# Binding the helical face of a DUF3848 protein

A tyrosine stands among the hydrophobic side chains on a helical face of the target, a DUF3848 domain-containing protein from Clostridia. Charged residues border this patch, which an 88-residue minibinder covers with a helix, several strands and their loops. All structures and binding effects described here are predicted by computation, and none has been measured.

Target sequence: MQNEQELRDLLYEKMCNEQENFIEKLKHSTPEEIISASYEKVMRDDILMLFESDFLDAKQIKELLRLEYPLSACYNEWLKNDYSYMDMLRDTVDDFSRELVKESEQAKKKKRNQPER

Starting binder sequence: SPISIEEEEGGIVITISAGPPQLTEAEVERFAARLYDFVRELLDELGDPDDVLDRITVARRVVDGRPVWVLTFHFRSGKRRTLRVPAR

Predicted complex (target, then binder):
């Protein structure tokens, strides 16, 4: 019944409340716990910033809303990310060389289709 | 685990070993500034004079064959705490 914008606003509010509770808990923590949590706090802020834009469809937003702690869940998925700098280099070279192959094949096809003199 | 805590010479070392992209020098400097703002503000609110954060320094090291940024939290008391994050 809610429109897509209302769902996005609901999720953002839920995630903001989650972040406020996270910070509130840190007020009762040791300096070491605060330093350890500071990485998570900064990453959660960046995740929240994503939800200031319209990058997910209504189905994705609804699934995130069903989670009790959607911000924490997104952060934990981020921690599972093992994509490395070397993976980025590999993907860049792979993508570039595939484009070169496409261009070569298109040039051969175009040359073959040209009328003969 | 992506987060570990160890005791070493100079205090407690917190290591983040997975999850974050490997950071460039410019990225880690901005990251350290964000950590400083948050940690300094929160610890100041708590008011313990032993927990006044003076600065965060950043150095590049190789630990167990992997490049890392070593972020050292320097407290006014002389206490230090270290956070390691992956480097590019």
């Amino acid at each position: 019944m809610q429109n897509e914008q209302e769902l996005r606003d609901l999720l953002y509010e839920k995630m903001c409340n989650e972040q406020e509770n996270f910070i509130e808990k840190l007020k009762h923590s040791t300096p070491e716990e605060i330093i350890s949590a500071s990485y998570e706090k900064v990453m959660r802020d960046d995740i929240l910033m994503l939800f200031e834009s319209d990058f997910l469809d209504a189905k994705q937003i609804k699934e995130l809303l069903r989670l009790e702690y959607p911000l924490s869940a997104c952060y934990n998925e981020w921690l599972k990310n093992d994509y490395s700098y070397m993976d980025m280099l590999r993907d860049t070279v792979d993508d570039f060389s595939r484009e070169l192959v496409k261009e070569s094949e298109q040039a051969k096809k175009k040359k073959r289709n040209q009328p003969e003199r | 685990s992506p987060i570990s805590i160890e005791e070493e010479e100079g205090g407690i070392v917190i290591t983040i070993s997975a999850g974050p992209p490997q950071l460039t020098e410019a990225e880690v400097e901005r990251f350290a500034a964000r950590l400083y703002d948050f940690v300094r503000e929160l610890l100041d609110e708590l008011g313990d004079p032993d927990d006044v954060l003076d600065r965060i320094t950043v150095a590049r090291r190789v630990v167990d064959g992997r490049p890392v940024w070593v972020l050292t939290f320097h407290f006014r008391s002389g206490k230090r705490r270290t956070l390691r994050v992956p480097a590019r």

Each variant is compared with the baseline, the best design up to that point. Edited residues always belong to the binder.

## Leu43 to Ile

Changing Leu43 to Ile is predicted to weaken binding. Either side chain reaches target Pro31 from the helix, but binder Val39 loses target Ile34 and Ile35, and binder Glu45 loses its salt bridge to target Lys27. Branching nearer the backbone may disturb how the helix sits.

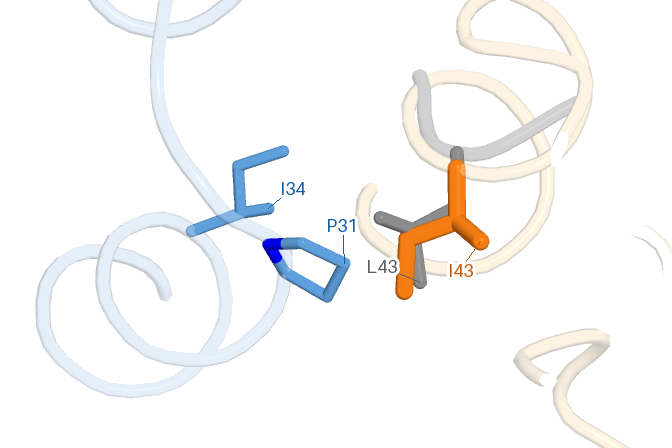
Leu43 to Ile, with the old side chain gray, the new one orange, and target Pro31 and Ile34 blue. These views use one predicted model apiece and draw its polar contacts as dashes; a bond that most other predictions lack is treated as absent in the text.

## Pro2 to Leu and Asp51 to Asn

With Pro2 to Leu and Asp51 to Asn, predicted affinity is essentially unchanged. Position 2 gives up a marginal contact with target Leu79, while Asn51 rests against target Pro31 as aspartate does, suggesting that this contact needs no charge.

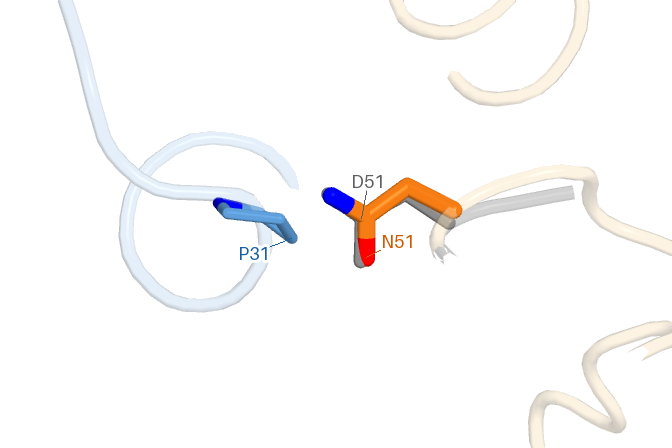
Asp51 to Asn beside target Pro31.

## Arg34 to Glu

Predicted affinity falls on changing Arg34 to Glu. The arginine forms a salt bridge with target Asp46 and a hydrogen bond to the backbone of target Val42. Glutamate keeps neither and brings negative charge near that aspartate. Binder Arg30 takes over the bridge, apparently without making up the loss.

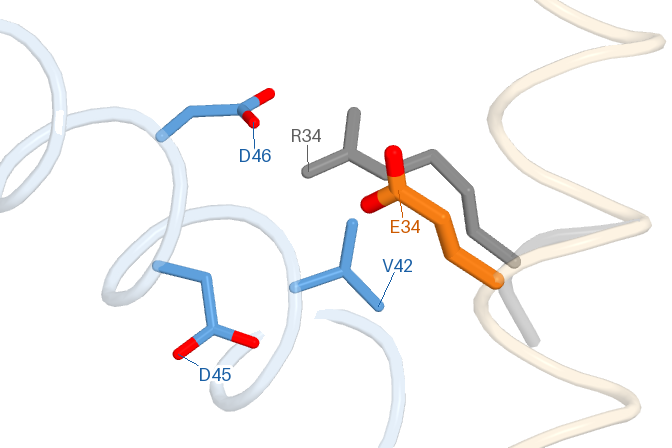
Arg34 to Glu with target Val42, Asp45 and Asp46.

## Leu35 to Lys

Leu35 to Lys is predicted to impair binding severely. Leucine lies against target Ser38 and Val42, whereas the variant cannot be placed reliably on the target. The cost of burying a charge is a plausible cause.

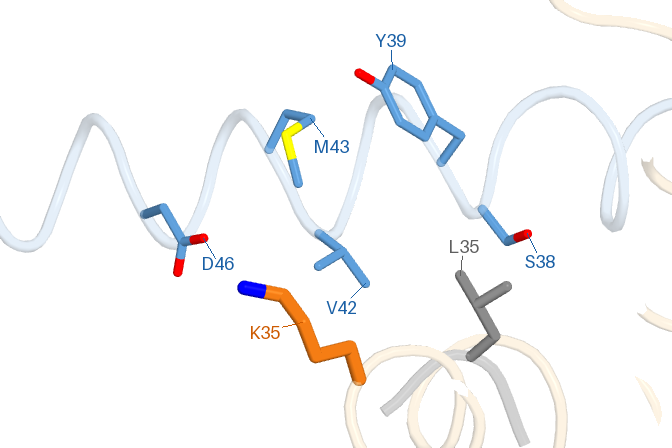
Leu35 to Lys, laid onto the baseline pose, near target Ser38, Tyr39 and Val42.

## Ile16 to Leu and Leu46 to Gln

Together, Ile16 to Leu and Leu46 to Gln are predicted to strengthen binding, and both enter the baseline. Strand position 16 stays against the target's tyrosine, Tyr39. Gln46 trades nonpolar contact with target Lys27 for hydrogen bonds to the backbone of target Lys27 and Ser29, while binder Glu45 loses its salt bridge. This variant alone cannot assign the credit.

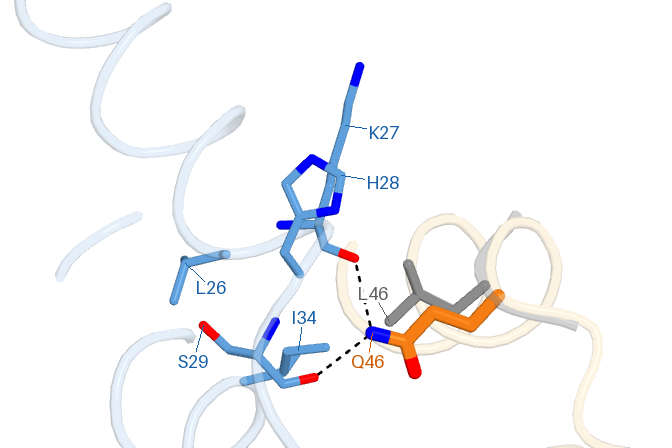
Leu46 to Gln with target Lys27, His28 and Ser29.

## Glu45 to Ser

Glu45 to Ser leaves predicted affinity about level. In this baseline the glutamate only grazes target Lys27, so a serine without lasting target contact probably sacrifices little.

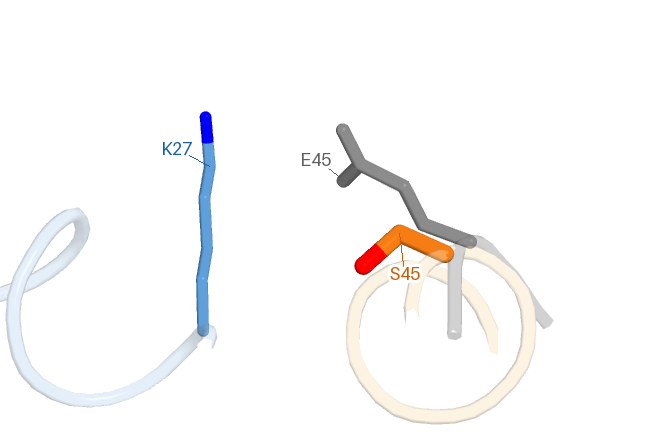
Glu45 to Ser near target Lys27.

## Gly19 to Leu and Gln46 to Asp

The variant with Gly19 to Leu and Gln46 to Asp is expected to be a much weaker binder. Leu19 settles against target Tyr39, but Asp46, shorter and lacking a side-chain donor, loses the hydrogen bonds to the target backbone. The added charge or the loss of a flexible loop glycine could be responsible.

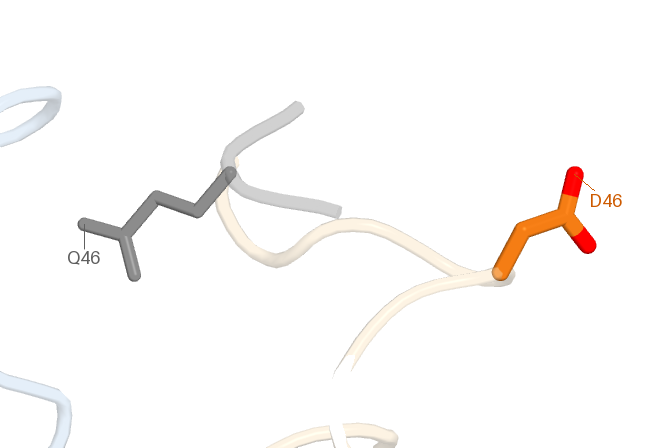
Gln46 to Asp, with the old binder laid onto the new pose and no target residue close enough to draw.

## Ile12 to Tyr and Pro20 to Ser

Predicted affinity is lower with Ile12 to Tyr and Pro20 to Ser. Position 12 still meets target Glu32, but position 20 leaves target Tyr39 and merely brushes target Leu79 and Asn81. Proline may hold the loop in shape, although its effect is not isolated.

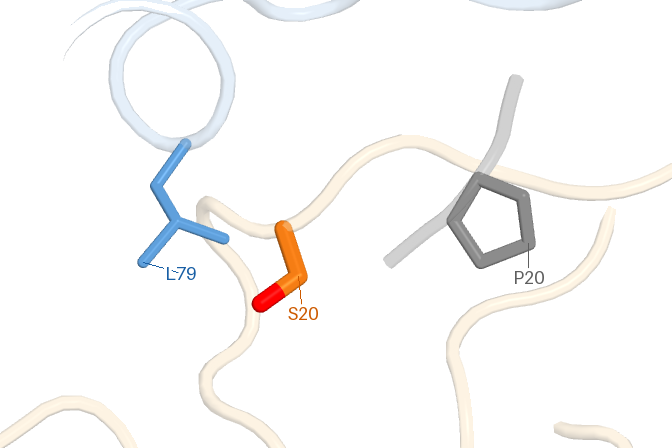
Pro20 to Ser near target Leu79, with the old binder laid onto the new pose.

## Phe38 to Glu

Changing Phe38 to Glu makes predicted affinity fall sharply. The ring nestles among target Ile23, Leu26, Ser38 and Lys41. Glutamate retains only the lysine, forming a salt bridge, and approaches the like-charged target Asp45. Binder Arg34 and Leu35 also lose interactions with target Val42. An ion pair seems a poor substitute for hydrophobic burial here.

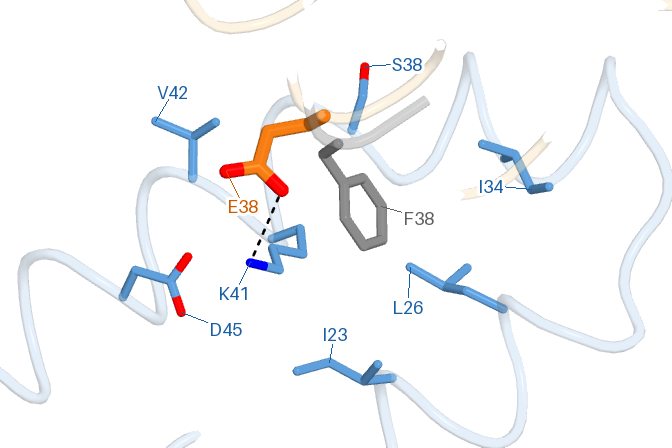
Phe38 to Glu among target Ile23, Leu26, Ser38, Lys41 and Asp45.

## Leu43 to Tyr

Leu43 to Tyr is predicted to weaken binding greatly. Leucine fits against target Pro31, but no dependable binding arrangement emerges with tyrosine. Taken with the isoleucine variant, this suggests a space sensitive to both size and shape.

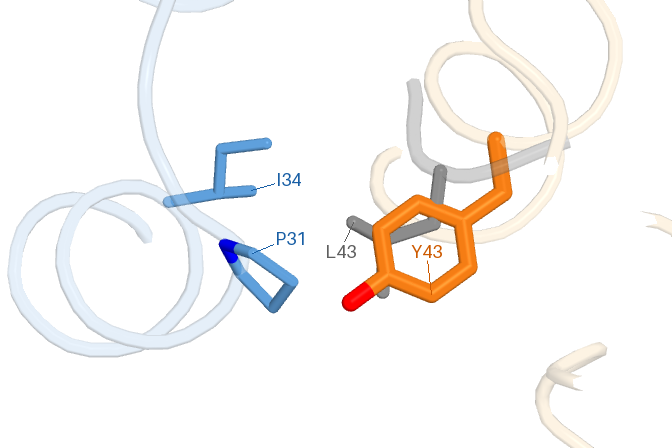
Leu43 to Tyr with target Pro31 and Ile34.

## Leu35 to Phe and Leu42 to Phe

Combining Leu35 to Phe with Leu42 to Phe is predicted to impair binding. Both rings keep the leucines' partners, with Phe35 adding target Tyr39 and Phe42 adding target Ile23. Binder Phe38, however, shifts from target Ile23 to Ile34, so the extra bulk may crowd the helix face.

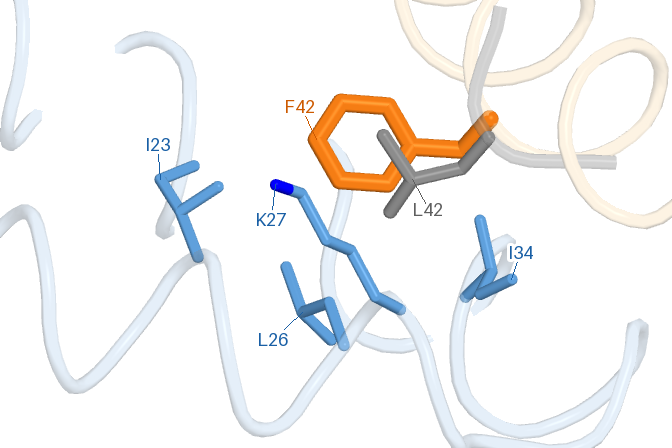
Leu42 to Phe among target Ile23, Leu26, Lys27 and Ile34.

## Ile3 to Tyr

Predicted affinity hardly moves with Ile3 to Tyr. Both residues touch target Ser36 from the first strand, and the larger ring finds no additional partner.

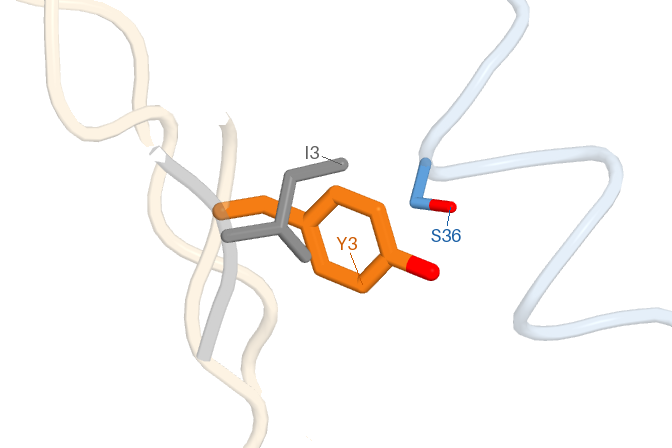
Ile3 to Tyr beside target Ser36.

## Arg34 to Lys and Leu35 to Tyr

Arg34 to Lys with Leu35 to Tyr is expected to give a weaker binder. Lysine keeps the positive charge, yet loses the bridge to target Asp46 and the hydrogen bond to target Val42. Tyr35 gains contact with target Tyr39. Arginine's reach may matter, the ring may be too bulky, or both.

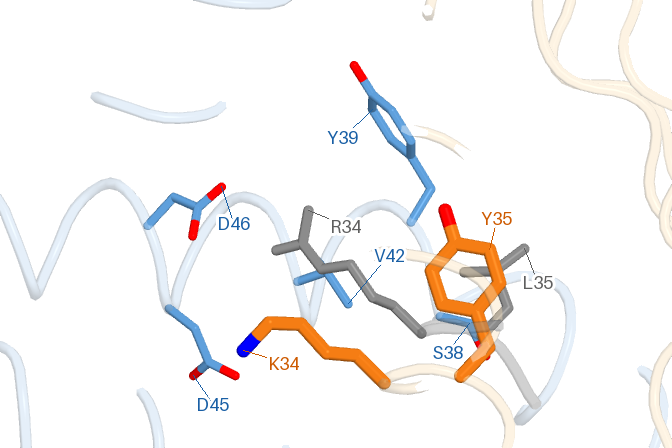
Arg34 to Lys and Leu35 to Tyr with target Ser38, Tyr39, Val42 and Asp46.

## Leu23 to Glu

Predicted affinity rises with Leu23 to Glu, which joins the baseline. The loop leucine has no persistent partner, whereas glutamate lies along target Met86 and pairs with target Arg90. Binder Pro21 and Arg88 also engage target Asp82, and Arg88 bridges to target Asp87. These gains appear to outweigh repulsion between the new glutamate and that same Asp87.

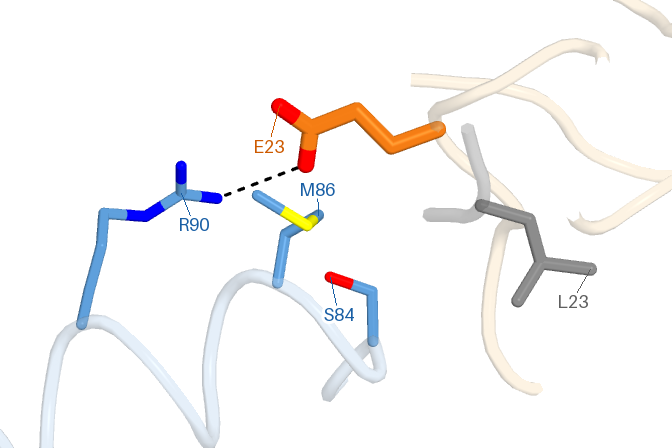
Leu23 to Glu near target Ser84, Met86 and Arg90, with the old binder laid onto the new pose.

## Arg34 to Phe and Asp51 to Leu

With Arg34 to Phe and Asp51 to Leu, predicted affinity is lower. Nonpolar contacts with target Val42 and Pro31 persist, but the ring cannot supply arginine's salt bridge or hydrogen bond. Binder Leu43, Phe75 and Arg81 also lose contacts, though binder Glu23 gains a hydrogen bond to target Ser84. Either edit could contribute.

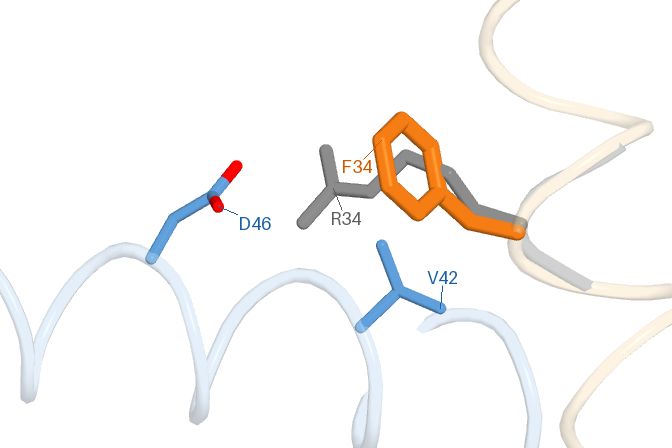
Arg34 to Phe with target Val42 and Asp46.

## Phe31 to Leu

Phe31 to Leu is predicted to improve binding and is carried forward. Phenylalanine spans target Tyr39, Val42 and Met43, while leucine keeps only the tyrosine. The contacts do not explain the gain.

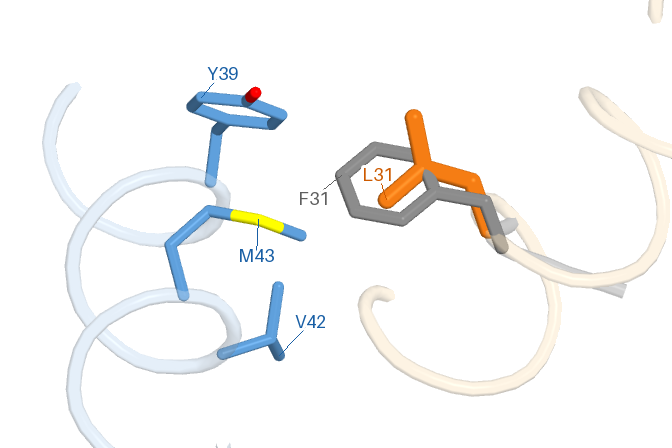
Phe31 to Leu with target Tyr39, Val42 and Met43.

## Ile14 to Met

Ile14 to Met has little effect on predicted affinity. Methionine stays against target Glu32 and Ile35 while letting go of target Ser36, suggesting some latitude in hydrophobic shape at this strand position.

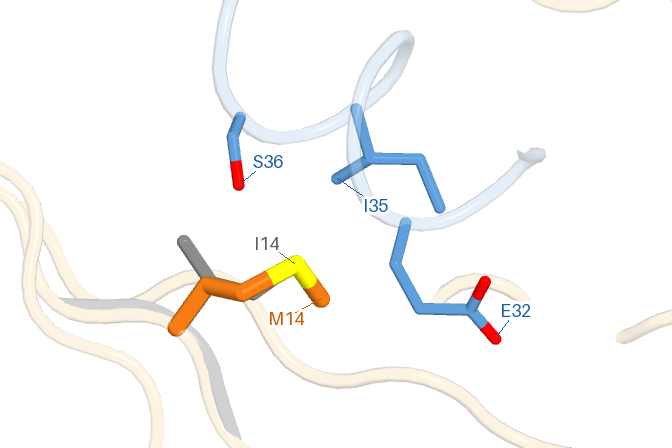
Ile14 to Met with target Glu32, Ile35 and Ser36.

## Gln46 to Leu

Returning Gln46 to Leu is expected to give a comparable binder, so glutamine stays. Nonpolar contact with target Lys27 replaces the hydrogen bonds to the target backbone. Those bonds thus seem dispensable, and Leu16 may account for the earlier joint gain, although the baseline has since changed.

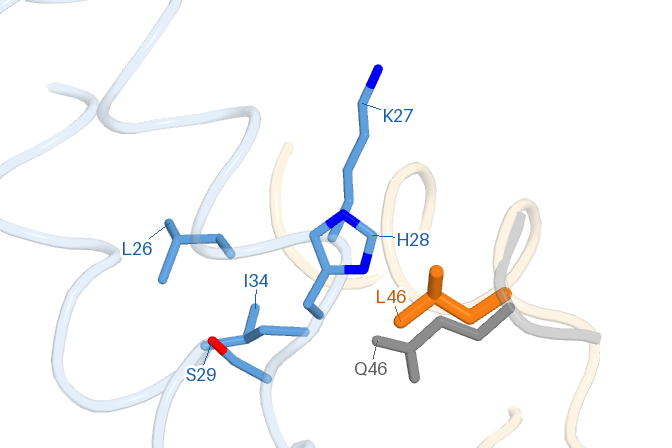
Gln46 to Leu with target Lys27, His28 and Ser29.

## Leu83 to Ser

Predicted affinity is far lower with Leu83 to Ser. Either residue only skims the target around Ile35, yet binder Pro2, Ile14 and Pro21 lose contacts, while binder Val85 gains target Tyr39. The leucine may support the binder's own fold, since its direct contacts do not explain so large a change.

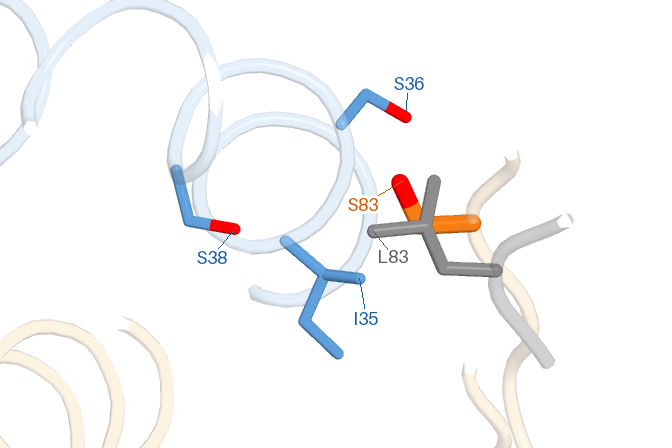
Leu83 to Ser near target Ile35, Ser36 and Ser38.

## The resulting design

The best design combines Ile16 to Leu, Leu23 to Glu, Phe31 to Leu and Leu46 to Gln. Its interface is modelled with confidence, and its predicted affinity is much higher than that of the start.

Final binder sequence: SPISIEEEEGGIVITLSAGPPQETEAEVERLAARLYDFVRELLDEQGDPDDVLDRITVARRVVDGRPVWVLTFHFRSGKRRTLRVPAR

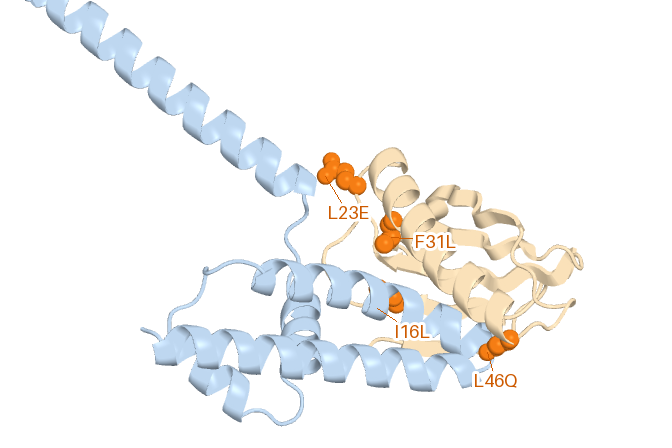
The final complex, with the target pale blue, the binder pale orange and side chains that differ from the start as orange spheres.

## What this target wants

The predictions favor a binder helix with a closely fitted hydrophobic face: Phe38 against target Ile23 and Leu26, flanked by leucines at positions 31, 35, 43 and, less certainly, 42. Binder Leu16 and Leu31 cover target Tyr39, and position 83 does better with leucine than with a small polar residue.

Around this core, they favor complementary charges, with binder Arg34 facing target Asp46 and binder Glu23 facing target Arg90. Binder positions 3, 14 and 45 tolerate the alternatives tried, and position 46 accepts glutamine or leucine. The predictions disfavor charge at binder positions 35 and 38, an acid at 34, isoleucine at 43, and aromatic rings in place of the helix's interface leucines, even where a ring touches more of the target.